Engineer: The target is a nucleotidyltransferase from Bradymonadales: MQVAQDQIVKKVLARQSYPMLFASVVGSHLYGFPSFDSDHDIRGAHVLPLENVVGLYNERETLELFEHMDGEKIDFVSHDVHKYFTLLLKRNTNVLEQIFSPLVHHRTAYFDELREIAGECITSNHGHAYRGFAQKIWAVFEKQRKLKPLLYVFRTLLTGMYLMETGEVEANIMRLNHRYRLPYLGDLIALKLHGSEETLMEDADMSFYEGEFRRLMRQLDDARFHSDLPEEPRGKPELHDLLVRLRLEYGG

The starting binder is a nanobody, numbered sequentially rather than by an antibody scheme: QVQLQESGGGLVQAGGSLRLSCTYSGQDFIILAMGWFRQAPGKERETVATILTRSGKTQYADAVKGRFTISRDNAKDTVYLEMNSLKPEDTAVYYCASQAVDRDFIPQINWGQGTQVTVSS

Here is the predicted structure of the unmutated complex.
């Protein structure tokens, strides 16, 4: 699988017109519960040349590719580094998890620098970001009753709590559950491995999972309140410097 | 990483039987699930049968229920697909797949190269 993911990522990047700072795999592969039919969610950042960002024309800052390659479903998204760094400073949880993903298949020395700076961008206010994101996914789960959103809710809450308590980004639900020991997660994960992306949850369990959702939301709030993380990012000057250097190196 | 080798494909007449085998190997992984999938020309790859390695629970596509059986022999590190009452519509390349985690719980899904099954009328 690792070699196969490398080949898929190389093919996707070969089709892009701009230099890529990095590309990593996210989604259920990162979270620890992919089904056999799971998509490959590939995320990254690219560098538009200076002429594309200072002129009179609106240049597209987001690259997307959604198609099948070699029997695998591919979902690729990349943002120009200015948008990417802005999202990082705005406490976007997805960008943070992409940067710290252990599934990086393309990296540059500038990405290694970005990862160091991103550590200085982590704040106690990320607890609010994780809380808000978990609530949005919960709303999707209430409507759809699907297993995947439910696992995403719990994974998001545990990632947020771990970040508030330790300052570290961990997105893998199995590793997280070594610490938090939620007794029902093992069964949900096994059901996801056995089923498809469209697996539905039974109505009889909804009251239990809502109780757990609300309990973990309170636990995340408590973790944020007691966090030793700074309230504001410390890495903005270094991120600004990196952005300028990237534009000037890849500028036309 | 987990390596998979399929065997047992071939040509068979409708109503006949075949047994596919998938031998798996590798170090430093725990296999959580195994499965058989198939792809007919011009169609998407579809699930045929899956088995959870710890519990032994199985799941089958509706089209094969009652005709196909997935099983596992831990002593031989092999997963089988017993195919009975074969129909021409079962003609496809059949793939074995595994889902495993490494020591850091990073999942890997690995695929075999496939074995052709052809059912003549």
């Amino acid at each position: 699988m690792q070699v196969a993911q490398d080949q898929i990522v190389k093919k996707v990047l070969a089709r892009q017109s701009y230099p890529m700072l990095f590309a990593s795999v996210v989604g259920s592969h990162l979270y620890g519960f992919p089904s056999f039919d799971s998509d490959h969610d590939i995320r990254g950042a690219h560098v538009l040349p200076l002429e594309n960002v200072v002129g009179l024309y609106n240049e597209r800052e987001t690259l997307e590719l959604f198609e099948h390659m070699d029997g695998e479903k591919i979902d690729f998204v990349s943002h120009d580094v200015h948008k990417y760094f802005t999202l990082l400073l705005k406490r976007n949880t997805n960008v943070l998890e992409q940067i710290f993903s252990p599934l990086v298949h393309h990296r540059t020395a500038y990405f290694d620098e970005l990862r160091e700076i991103a550590g200085e961008c982590i704040t106690s206010n990320h607890g609010h970001a994780y809380r808000g994101f978990a609530q949005k996914i919960w709303a999707v789960f209430e409507k759809q009753r699907k297993l995947k959103p439910l696992l995403y809710v719990f994974r998001t809450l545990l990632t947020g709590m771990y970040l508030m308590e330790t300052g570290e980004v961990e997105a893998n639900i199995m590793r997280l559950n070594h610490r938090y020991r939620l007794p029902y997660l093992g069964d949900l994960i096994a059901l996801k491995l056995h089923g498809s992306e469209e697996t539905l949850m039974e109505d009889a369990d909804m009251s239990f999972y809502e109780g757990e959702f609300r309990r973990l939301m309170r636990q995340l709030d408590d973790a944020r309140f007691h966090s030793d993380l700074p309230e504001e990012p410390r890495g903005k000057p270094e991120l600004h410097d990196l952005l300028v250097r990237l534009r000037l190196e890849y500028g036309g | 990483q987990v390596q998979l080798q399929e065997s047992g494909g071939g040509l068979v007449q409708a109503g006949g039987s075949l047994r596919l085998s998938c031998t798996y190997s590798g170090q430093d992984f725990i296999i959580l699930a195994m499965g058989w999938f198939r792809q007919a020309p011009g169609k998407e790859r579809e699930t045929v049968a899956t088995i959870l390695t710890r519990s032994g629970k199985t799941q089958y596509a509706d089209a094969v229920k009652g005709r196909f059986t997935i099983s596992r022999d831990n002593a031989k590190d092999t997963v089988y697909l017993e195919m009975n009452s074969l129909k021409p519509e079962d003609t496809a390349v059949y793939y074995c797949a595994s889902q495993a985690v490494d020591r850091d719980f990073i999942p890997q899904i690995n695929w075999g190269q496939g074995t052709q099954v052809t059912v003549s009328s």

Where does it sit?

Analyst: Across the target's Gly32 to Phe36 loop and helices bearing His29, Met174, Leu193 and His194. Every structure and binding outcome here is computed rather than measured.

Engineer: In the binder, take Leu32 to Gln and Met34 to Leu in CDR1, with Asp104 to Asn in CDR3. Leu32 rests on target Leu193; the others graze target Phe36 and Arg175, respectively. Is predicted binding stronger, weaker or unchanged?

Analyst: Predicted stronger, so this mutant becomes the parent for subsequent replacements. All three keep their contacts, which leaves the gain unexplained.

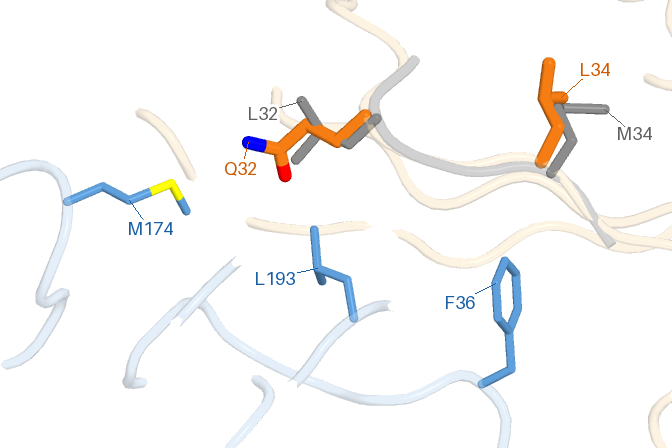
Leu32 to Gln and Met34 to Leu near target Phe36, Met174 and Leu193, with old side chains gray, new ones orange and target residues blue. The close-ups each come from a single predicted structure, whose polar contacts are dashed; only those that persist from model to model count as bonds in the text.

Engineer: Gly35 to Arg in CDR1 comes with Thr50 to Ser in CDR2. Gly35 skims target Phe36, while Thr50 lies against it and hydrogen-bonds to target His194. Which is predicted to bind more strongly, mutant or parent?

Analyst: The parent, by a wide predicted margin. The mutant cannot be placed reliably. Arginine may crowd Phe36, though losing threonine's methyl could also matter.

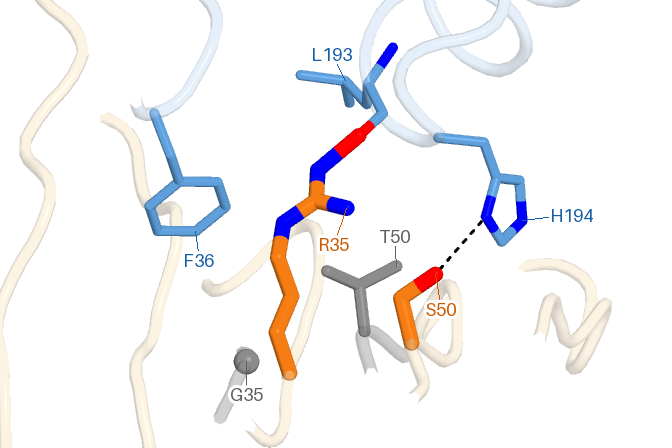
Gly35 to Arg and Thr50 to Ser near target Phe36, Leu193 and His194.

Engineer: How do Gln99 to Arg, Phe105 to Trp and Asn110 to His look, all in CDR3? Gln99 hydrogen-bonds to target Pro34's backbone and touches Phe36 and Leu193. Phe105 lies against target Met174, Arg175 and His178, its backbone bonding to Asn172. Asn110 has no stable partner.

Analyst: Poor; predicted binding deteriorates, and the parent stays. Arg99 adds a hydrogen bond to target Gly32's backbone, Trp105 keeps the same partners, and His110 brushes target Met1. Placing a charge beside hydrophobic Phe36 and Leu193 may outweigh the extra bond.

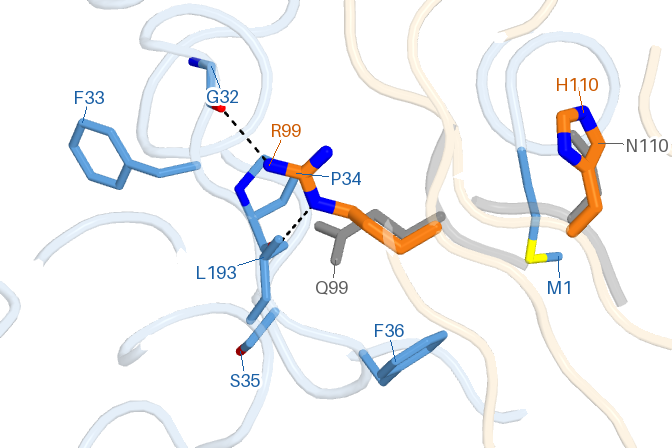
Gln99 to Arg and Asn110 to His near target Met1, Gly32, Pro34, Phe36 and Leu193.

Engineer: Sort Pro107 to Tyr with Ile109 to Val by expected binding: stronger, weaker or unchanged. In CDR3, Pro107 meets target His29, Gly32 and Pro34, and Ile109 meets target Pro34 and Phe36.

Analyst: Predicted much weaker, with no dependable placement, so neither is kept. Tyrosine may be too large here, or the loop may need proline's rigidity, but valine could share the blame.

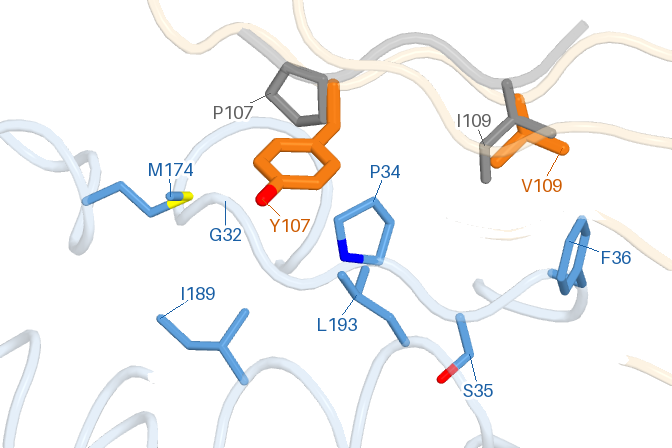
Pro107 to Tyr and Ile109 to Val near target Gly32, Pro34 and Phe36.

Engineer: Rank Ala33 to Thr, Leu52 to Val and Phe105 to Pro against the parent. Ala33 in CDR1 touches target Phe36, Leu52 in CDR2 touches target Ala190 and His194, and Phe105 has its helix contacts and backbone bond to target Asn172.

Analyst: The parent is expected to bind far more strongly, and the mutant's position is uncertain. Proline lacks both an aromatic ring and a backbone NH, a plausible cost, although the other replacements could also disturb packing.

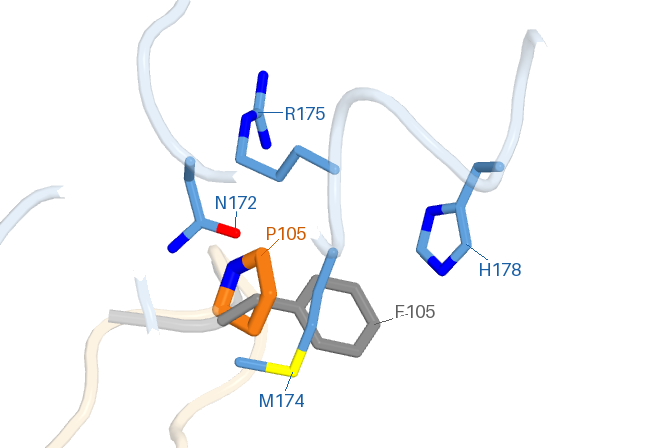
Phe105 to Pro near target Asn172, Met174, Arg175 and His178.

Engineer: How about Leu52 to Phe, Thr58 to Tyr and Asn104 to Met? Leu52 sits against target Ala190 and His194, CDR2's Thr58 grazes that histidine, and Asn104 grazes target Arg175.

Analyst: Very poor; modelled binding falls sharply, so the parent stands. No trustworthy complex emerges, but two added rings might overcrowd the His194 region.

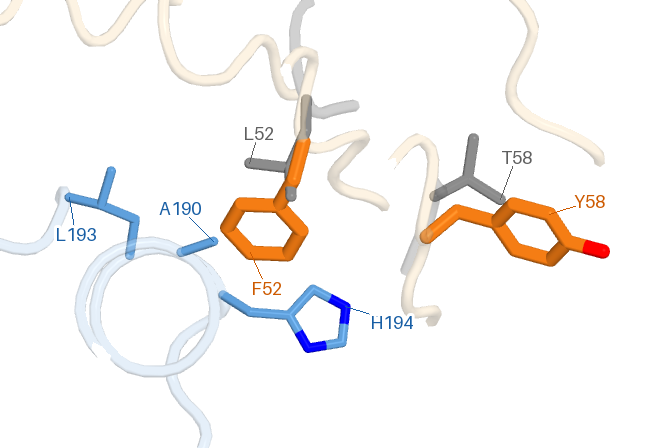
Leu52 to Phe and Thr58 to Tyr near target Ala190, Leu193 and His194.

Engineer: Take Phe105 to Tyr alone, where the ring lies against target Met174, Arg175 and His178. Is modelled binding stronger, weaker or unchanged?

Analyst: Essentially no predicted change, so Phe105 stays. Tyrosine keeps the contacts and adds a hydrogen bond to target His178, which perhaps only replaces bonds to water.

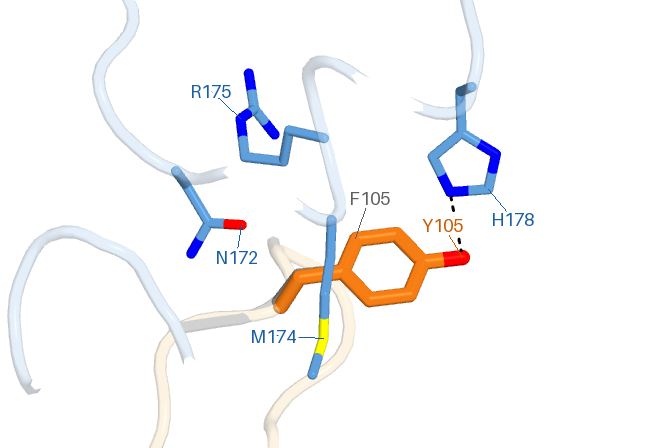
Phe105 to Tyr near target Asn172, Met174, Arg175 and His178.

Engineer: Which ranks higher, the parent or Lys57 to Ser with Gln99 to Ile? In CDR2, Lys57's backbone hydrogen-bonds to target His194. Gln99 bonds to target Pro34 beside Phe36 and Leu193.

Analyst: The mutant is predicted stronger and becomes the parent. Ser57 adds a side-chain hydrogen bond to His194. Ile99 gives up its bond and nestles against target Pro34, Ser35, Phe36 and Leu193, while binder Ile106 loses target Pro102. The hydrophobic fit, the serine's bond or both may explain the gain.

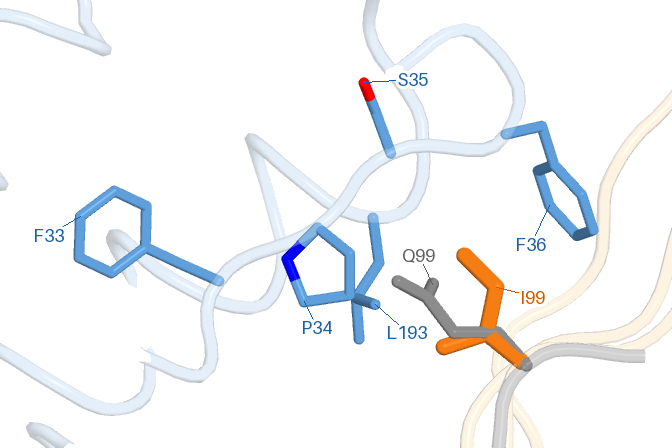
Gln99 to Ile near target Pro34, Ser35, Phe36 and Leu193.

Engineer: How does Leu52 to Tyr with Ile109 to Ser look? Leu52 now touches target Ala190, Leu193 and His194. Ile109 touches target His29 and Phe36, its backbone bonding to Gln2.

Analyst: Very poor; expected binding drops steeply, and both are discarded. Tyr52 keeps its partners and gains a backbone bond to His194, but Ser109 makes no lasting contact. Lost hydrophobic packing is a likely cause, though tyrosine's bulk may contribute.

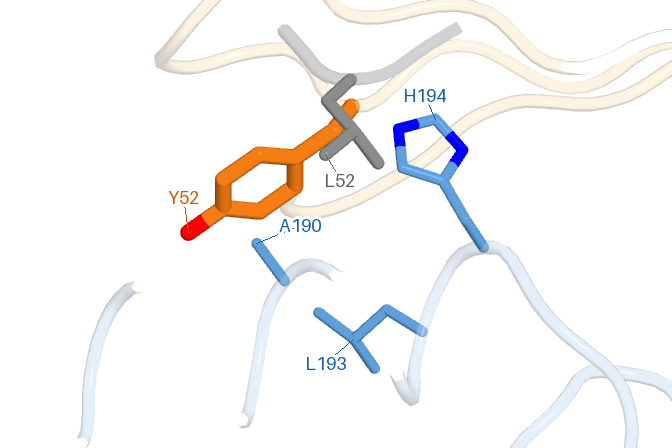
Leu52 to Tyr near target Ala190, Leu193 and His194.

Engineer: Ile30 to Thr changes a CDR1 residue with no consistent target contact. Gain, loss or neither?

Analyst: Neither, by prediction, so Ile30 remains. Threonine also stays off the target, probably why it matters little, although binder Val101 loses touch with target Met174.

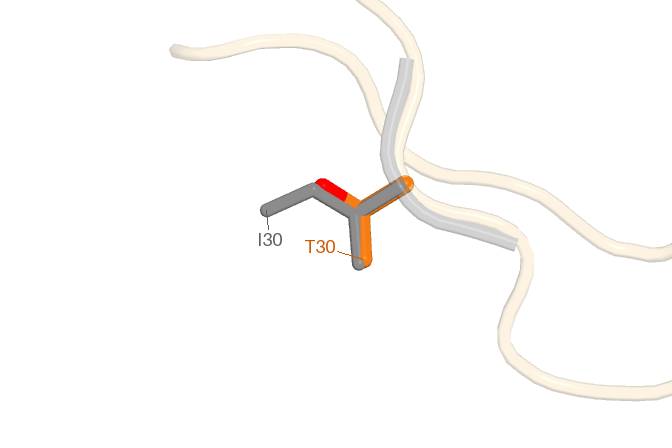
Ile30 to Thr, with no target residue close enough to show.

Engineer: Rank Gln59 to Arg with Asn110 to Asp against the parent. Gln59 in CDR2 leans on target His194, and Asn110 now brushes target Gln2.

Analyst: Their computed binding looks equivalent, and the parent stays. Arg59 still meets His194, while Asp110 loses a contact that was probably too faint to matter.

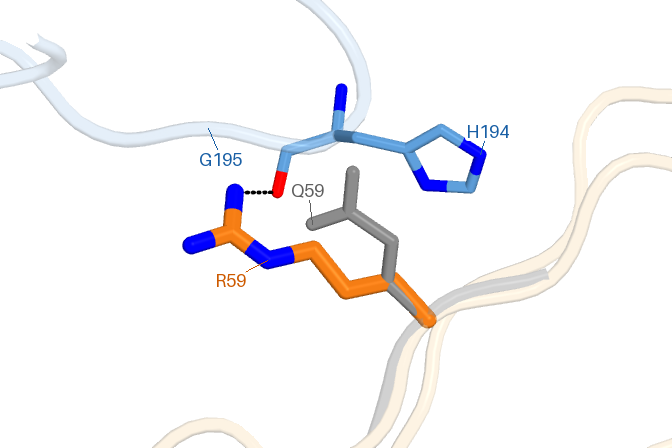
Gln59 to Arg near target His194 and Gly195.

Engineer: How do Thr58 to Val and Asn104 to His look? The old residues only just reach target His194 and Arg175, respectively.

Analyst: Unremarkable, with predicted binding about unchanged, so neither carries forward. Both contacts remain glancing, suggesting peripheral positions.

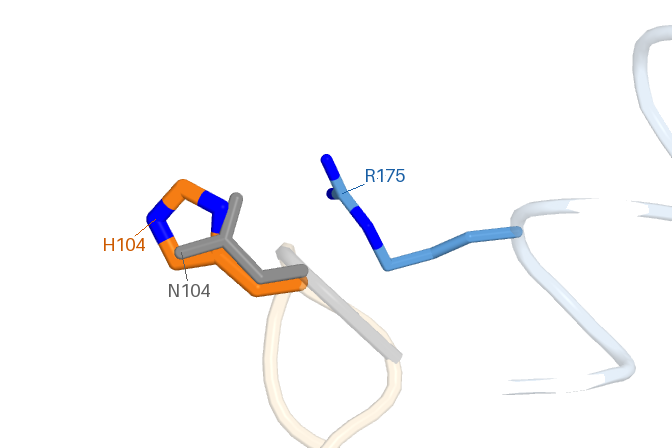
Asn104 to His near target Arg175.

Engineer: Sort Ile106 to Gln, where CDR3 rests on target Leu103: is computed binding stronger, weaker or unchanged?

Analyst: Predicted stronger, making it the parent. Gln106 keeps the Leu103 contact and hydrogen-bonds to target His29's backbone, though binder Pro107 loses contact with His29. The amide likely helps by satisfying a backbone group that isoleucine cannot.

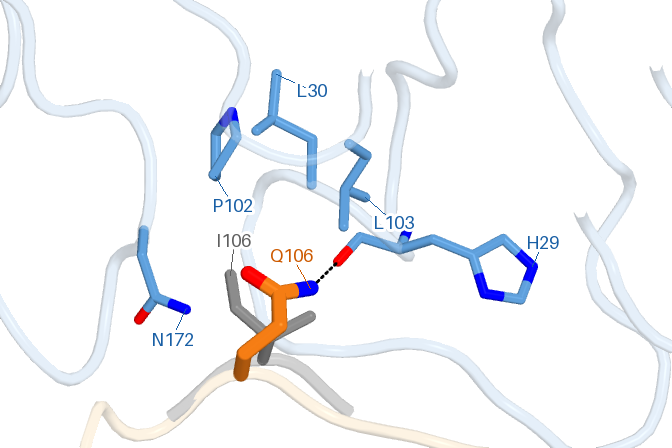
Ile106 to Gln near target His29, Leu30, Pro102 and Leu103.

Engineer: Which is expected to bind more strongly, the parent or Gln32 to Tyr with Ile109 to Val? Gln32 touches target Leu193, and Ile109 lies against target Pro34 and Phe36.

Analyst: The parent, according to the prediction. Tyr32 additionally reaches target Met174 and Val109 keeps both partners, so the contacts don't explain the decline. The shorter valine may fit less snugly.

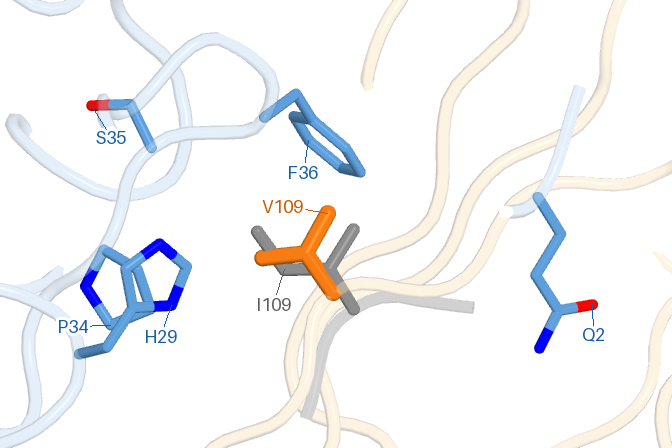
Ile109 to Val near target His29, Pro34 and Phe36.

Engineer: Which design is best overall?

Analyst: The one carrying Leu32 to Gln, Met34 to Leu, Lys57 to Ser, Gln99 to Ile, Asp104 to Asn and Ile106 to Gln. Its interface is confidently modelled, and its predicted binding far exceeds the starting design's: QVQLQESGGGLVQAGGSLRLSCTYSGQDFIIQALGWFRQAPGKERETVATILTRSGSTQYADAVKGRFTISRDNAKDTVYLEMNSLKPEDTAVYYCASIAVDRNFQPQINWGQGTQVTVSS

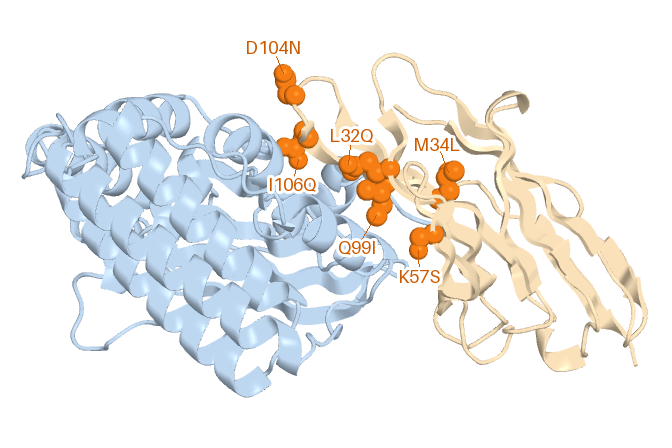
The final complex, target pale blue and binder pale orange, with side chains that differ from the start as orange spheres.

Engineer: What does this target want from a binder?

Analyst: The predictions favor hydrophobic packing around target Phe36, from binder Ala33, Phe37, Thr50, Ala97, Ile99 and Ile109. They also favor binder Leu52 against the target's Leu193 helix, and Phe or Tyr at binder position 105 against target Met174 and Arg175. Around these, neutral polar side chains supply hydrogen bonds: binder Thr50 and Ser57 to target His194, and binder Gln106 to target His29's backbone. Only Gln106's benefit is shown in isolation.

They disfavor mutants with arginine at binder position 35 or 99, aromatic rings at 52 or 107, proline at 105 or a smaller residue at 109. Each of those comes with other replacements, so individual blame remains an inference.